# Designing a minibinder against a Saprospira ArsR family protein

The target is an ArsR family transcriptional regulator from Saprospira. Its mostly helical site combines hydrophobic side chains with polar ones, including arginine, lysine and glutamine.

Target sequence: MPTPVNKSYHFSDQETEIQFQFKDLRKIVLDLRALNHELRQKIVQLLLANGPMTVTQLYVKLRIEQSVASQHLAILRKANIVVAEREGKFIHYHIHQEQLEAVKALLLGLQ

Starting binder, 80 residues: ETLLEKFKKLRKFLKKIYEIAKFPNGEEDLLEEIEKKLDRIEEKLKNGEELSDNDFFELMVIFGQVVEKLIGKEEEEENQ

Backbone model:
Amino acid sequence: MPTPVNKSYHFSDQETEIQFQFKDLRKIVLDLRALNHELRQKIVQLLLANGPMTVTQLYVKLRIEQSVASQHLAILRKANIVVAEREGKFIHYHIHQEQLEAVKALLLGLQ
Amino acid sequence: ETLLEKFKKLRKFLKKIYEIAKFPNGEEDLLEEIEKKLDRIEEKLKNGEELSDNDFFELMVIFGQVVEKLIGKEEEEENQ
């Protein structure tokens, strides 16, 4: 018996036919659910504006505790929204550019 | 096909999700906020402007919010 995430949805109108299996929607939404939180949106906006940042730079700029910033960064990392890389003695977080481009291509056919 | 045309197709897709998920169903303020953001992006495209990384970020958030209504509905029905 298929789960709800395996259902197929088909959409048709005069301009295009839009067809999704529910599994495809769930995969996208699981990654994008990480953005459905105000602090995580602010973290991503800071990374888009400033490039790579350490946890300290993030929690200072956001005026939150380190543990809170680390928790949200872990959520973003597990969803492949950000990547953690060691640069010298500190770990820097940056946008997962390959994933961002894949989502752009999926949503709007951009390359 | 222009980026404006692709964006209009995405908006039509989102509206079909609204229908299937019966969104907003009490969340009229959220739908209004979403539609205002989509209108702003569409106006940029009508004016020949390109989408910034922040514009794509907004689209990603909106897409996740709207499709989540469909996934949440399916999970509730399965548990009943």

The binder's helix 3 makes most of the starting contacts, reaching from target L48 and K104 to F22, while helix 1 adds a few. Every structure and outcome here is computed rather than measured. Each variant is compared with the parent, the best design so far, and its replacements carry forward only if it becomes the new parent.

## F13V and M60L

Problem: Evaluate F13V with M60L: better predicted binder, worse, or equivalent?

Solution: Far worse. Binder F13 touches target I18, F20 and L25, whereas valine reaches I18 and L110. Binder position 60 also loses target L35. Reduced hydrophobic packing may explain this, though either replacement could be responsible.

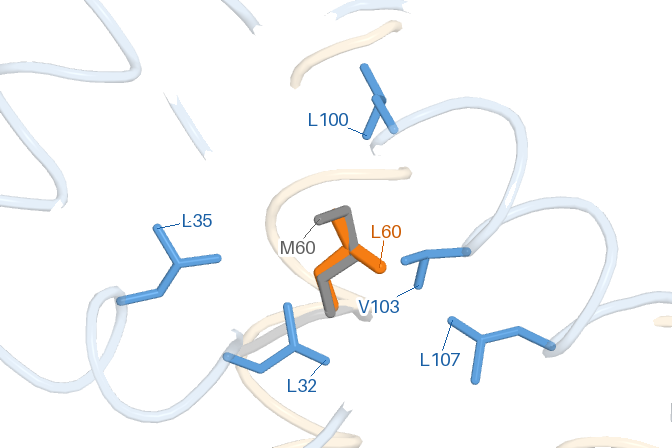
M60L is shown with the old side chain gray, the new one orange, and target L32, L35, L100, V103 and L107 blue. These views use one predicted model apiece and draw its polar contacts as dashes; the discussion ignores those that don't recur across predictions.

## M60L and E78N

Problem: Suppose M60L and E78N are introduced. What happens to binding?

Solution: Predicted binding decreases. Binder L60 keeps target L32 and V103 but loses L35 and L100. Binder position 78 makes no lasting contact either way, so M60L is the likelier cause.

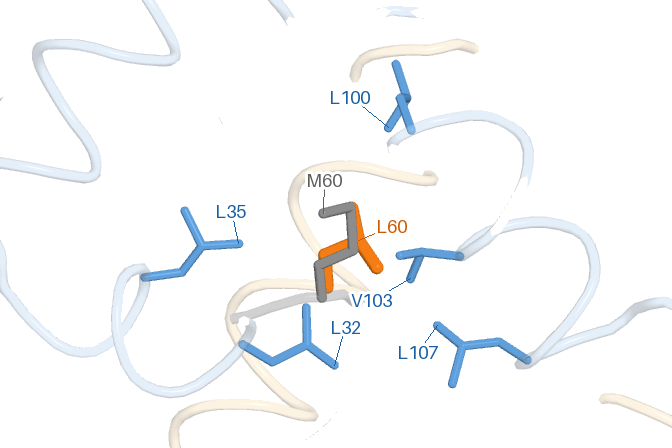
M60L sits among target L32, L35, L100 and V103.

## D53E and V61D

Problem: Would D53E with V61D hurt the binder's grip?

Solution: Yes, predicted binding weakens greatly. In the parent, D53 forms a salt bridge with target K104, and V61 touches target L35 and Q41. The variant cannot be placed reliably, so its contacts are unknown. Burying a charge beside target L35 is one plausible penalty.

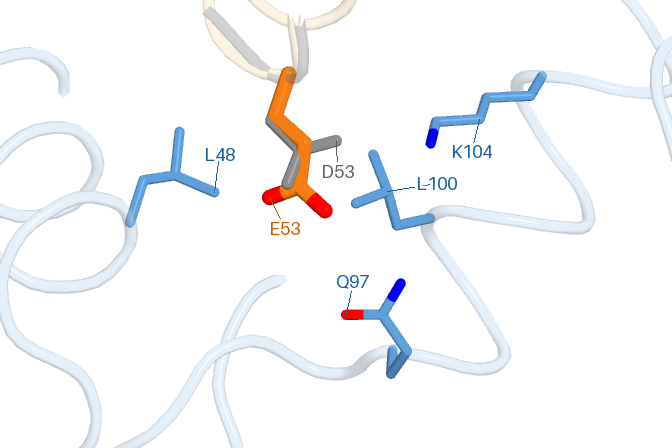
D53E is overlaid on the parent's pose near target L48 and K104.

## V61L and G64I

Problem: Evaluate V61L with G64I: better predicted binder, worse, or equivalent?

Solution: About equivalent. Binder G64 only grazes the target, while isoleucine rests against target L32 and L35. However, binder positions 60 and 61 lose target L35, and binder F56 loses target L108. Gains, including some on helix 1, may offset losses.

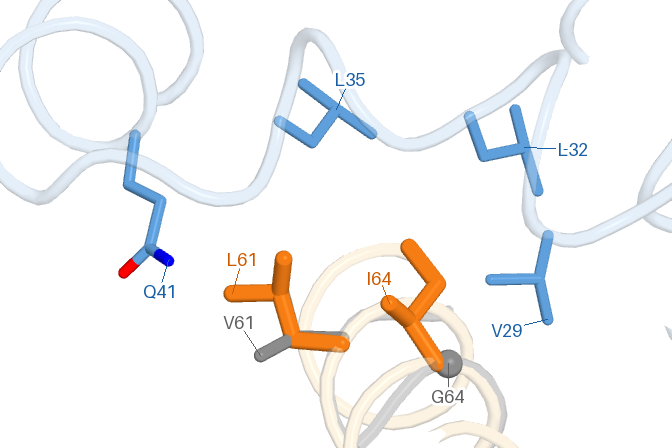
V61L and G64I appear with target L32, L35 and Q41.

## G64W

Problem: Introduce G64W alone. What happens to binding?

Solution: Predicted binding falls sharply. Tryptophan reaches target V29, L32, R33 and N36, but binder M60 loses target L32 and L35, and binder V61 also loses L35. The bulky ring probably crowds its neighbours off the surface.

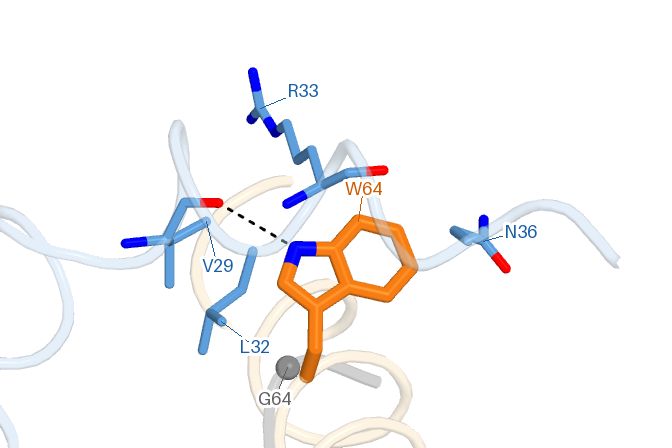
G64W faces target V29, L32, R33 and N36.

## F57L and M60I

Problem: Would F57L with M60I hurt the grip?

Solution: No, predicted binding improves, and this becomes the parent. Binder L57 retains target L35, V44 and Q45, and binder I60 retains target L32 and V103. Both touch fewer residues than before, but binder Q65 gains a hydrogen bond to target N36, and binder F63 reaches target L106. The helix may seat better, though neither replacement can be credited alone.

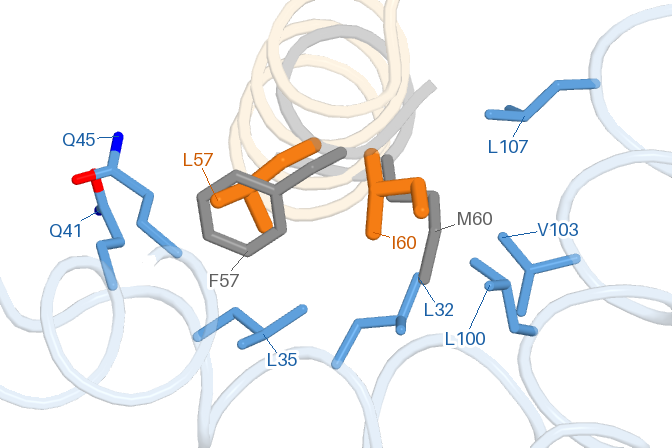
F57L and M60I appear with target L32, L35, Q45 and V103.

## L57V and E77V

Problem: Evaluate L57V with E77V: better predicted binder, worse, or equivalent?

Solution: Far worse. Binder position 57 trades target L35, V44 and Q45 for Q41 alone, and the hydrogen bond to target N36 disappears. Binder position 77 has no stable contact, suggesting that valine is too short at 57.

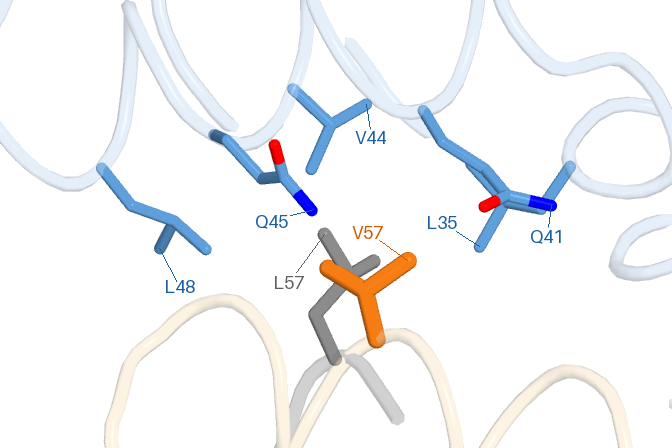
L57V lies near target L35, Q41, V44 and Q45.

## K6W and F13L

Problem: Suppose K6W and F13L are introduced. What happens to binding?

Solution: It is predicted to decrease. Binder position 6 moves from target L110 to L107 and L108, while binder position 13 exchanges target F20 and L25 for F11, I18 and L110. Losing the aromatic ring at 13 may matter, but K6W could contribute.

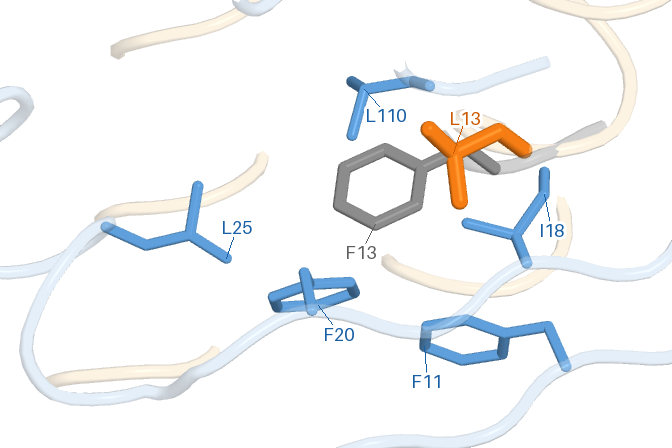
F13L appears with target F11, I18, F20, L25 and L110.

## E19F and E68D

Problem: Would E19F with E68D loosen the grip?

Solution: No, the modelled grip improves, giving a new parent. Binder D68 preserves the salt bridge to target R33, binder E75 adds another to it, and binder D53 regains target K104. The shorter acid may let both carboxylates share the arginine. Binder position 19 has no persistent contact, though an indirect effect remains possible.

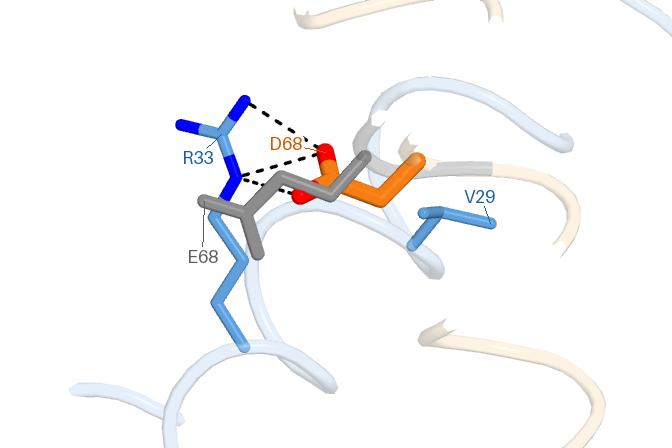
E68D sits beside target V29 and R33.

## N54Q

Problem: Evaluate N54Q: better predicted binder, worse, or equivalent?

Solution: Worse. Binder N54 only brushes target Q45 and L48, and the longer glutamine settles against Q45. Far along the helix, binder E75 loses a salt bridge to target R26. The local contacts do not explain the decline.

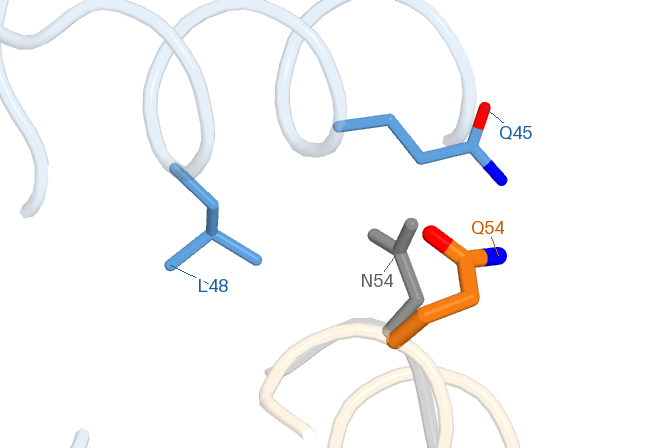
N54Q faces target Q45 and L48.

## D68E and L70I

Problem: Introduce D68E and L70I. What happens to binding?

Solution: Predicted binding drops. Binder position 68 exchanges its salt bridge with target R33 for a hydrogen bond to N36. Binder I70 keeps target F22 and adds Y9 and F11, while contacts with target R26 vanish. Weaker charge pairing may outweigh the added packing.

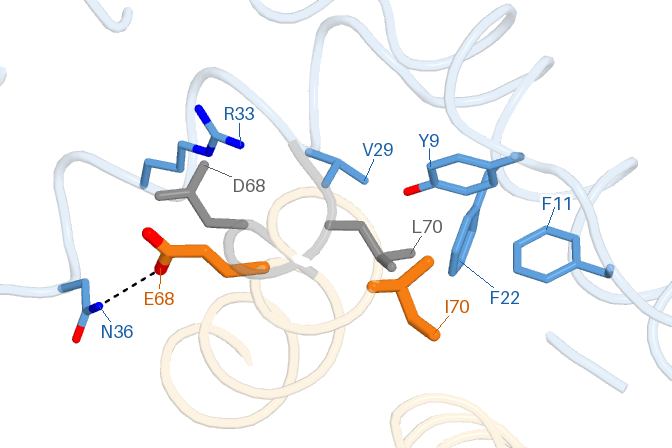
D68E and L70I appear with target Y9, F11, F22, R33 and N36.

## F56W

Problem: Would F56W hurt the grip?

Solution: No, it improves predicted binding and becomes the parent. Both rings lie against target K104 and L108, but the larger indole plausibly covers more of the leucine and the lysine's hydrocarbon stem. Binder I20 also gains target E15 and I18, although binder D53 loses its salt bridge.

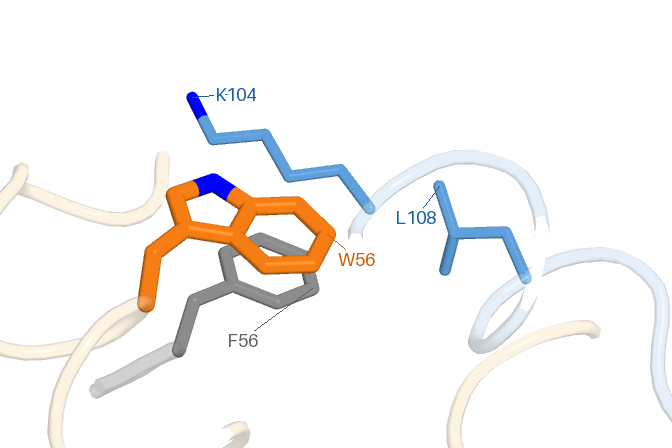
F56W sits beside target K104 and L108.

## E77D

Problem: Evaluate E77D: better predicted binder, worse, or equivalent?

Solution: About equivalent. Neither acid engages the target consistently, and the charge is conserved, so the interface probably changes little.

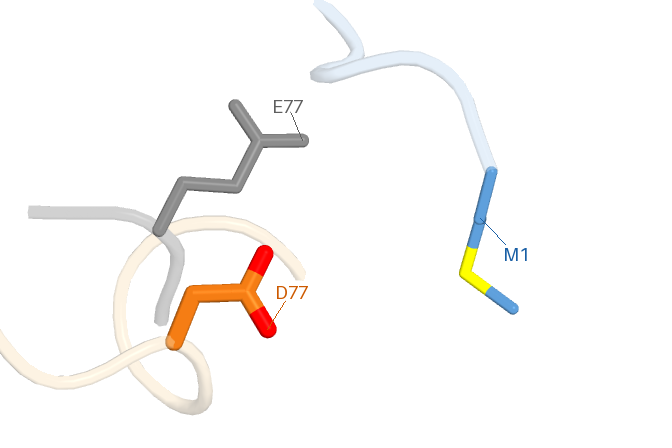
E77D is shown with target M1.

## I20V

Problem: Suppose I20V is introduced. What happens to binding?

Solution: Predicted binding stays roughly level. The smaller valine keeps target E15 but loses I18, suggesting that this particular contact contributes little.

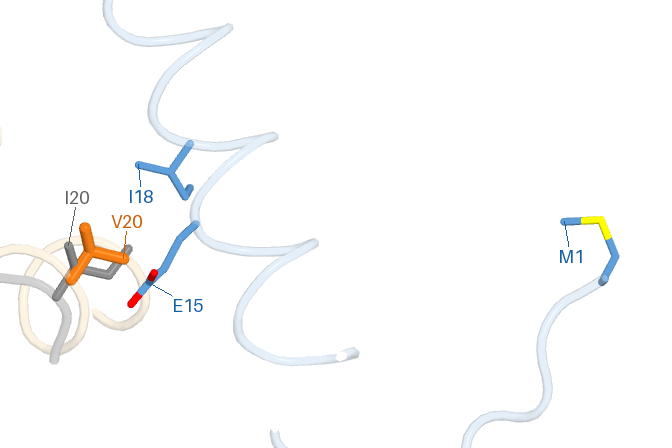
I20V appears with target M1, E15 and I18.

## K6V and F63M

Problem: Would K6V with F63M hurt the grip?

Solution: Yes, the predicted loss is large. Binder position 6 still touches target L108. Binder F63, however, spans target L25, L32, L107 and L110, and methionine retains only L107. A flexible chain probably fills this leucine cluster less well than a broad ring.

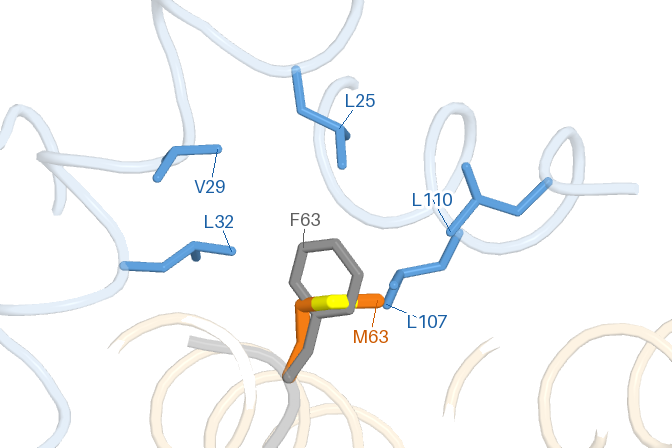
F63M lies among target L25, L32, L107 and L110.

## F13Y and I71Q

Problem: Evaluate F13Y with I71Q: better predicted binder, worse, or equivalent?

Solution: About equivalent. Binder Y13 keeps target L110 and adds I18, F22, Q111 and a hydrogen bond to Q21. Binder Q71 loses target F22 and L30 but hydrogen bonds to R33. The effects may cancel, or both may be small.

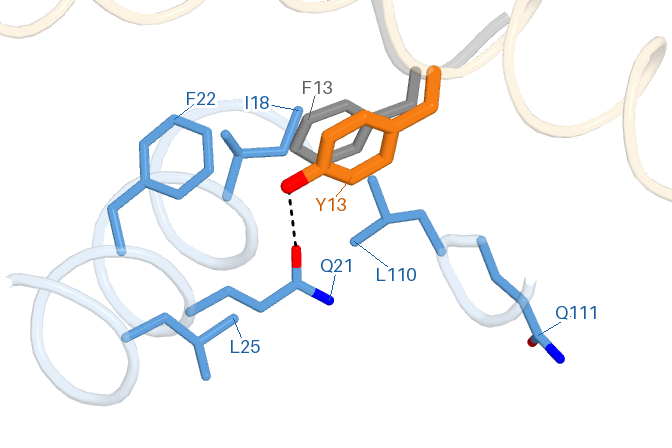
F13Y appears with target I18, Q21, F22 and L110.

## K6M and F63H

Problem: Introduce K6M and F63H. What happens to binding?

Solution: Predicted binding decreases greatly. Binder M6 keeps target L108, but binder H63 holds only L107 of the four target leucines. Histidine is aromatic, yet probably too small and polar here, although its effect is not isolated.

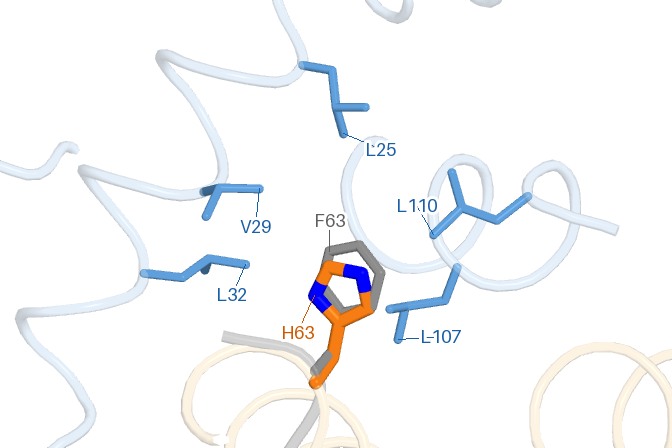
F63H lies among target L25, L32, L107 and L110.

## What the target wants

The best design overall is the F56W variant, carrying E19F, F56W, F57L, M60I and E68D. It is predicted to bind far better than the start, with a confidently modelled interface.

Final sequence: ETLLEKFKKLRKFLKKIYFIAKFPNGEEDLLEEIEKKLDRIEEKLKNGEELSDNDWLELIVIFGQVVDKLIGKEEEEENQ

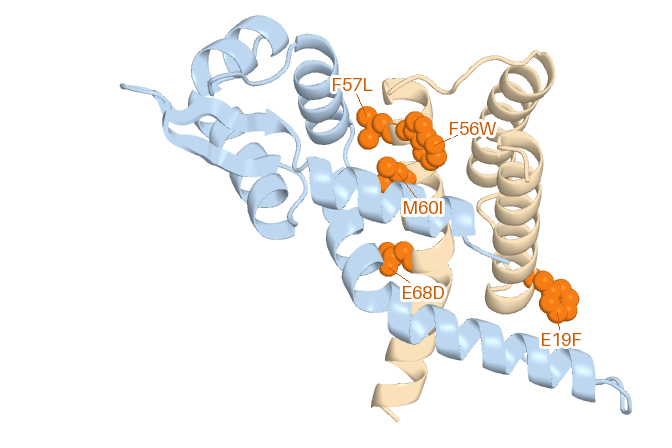
The final complex shows the target pale blue, the binder pale orange, and side chains that differ from the start as orange spheres.

The predictions favor a closely fitted hydrophobic face on binder helix 3: tryptophan at 56 against target K104 and L108, leucine at 57 against target L35 and V44, isoleucine at 60 against target L32 and V103, and phenylalanine at 63 in the leucine cluster. Binder V67, L70 and I71 extend this face over target F22. Of the retained replacements, only F56W is tested alone.

Alongside that face, the favored design pairs binder D68 and E75 with target R33, and binder Q65 with target N36. On helix 1, an aromatic residue appears preferable at 13. Binder positions 20 and 77 tolerate conservative replacements.

The predictions disfavor tryptophan at binder position 64 and glutamine at 54. Paired replacements also argue, less directly, against valine at 57, leucine at 60, aspartate at 61, and methionine or histidine at 63. Fit appears to matter more than how many target residues a side chain touches.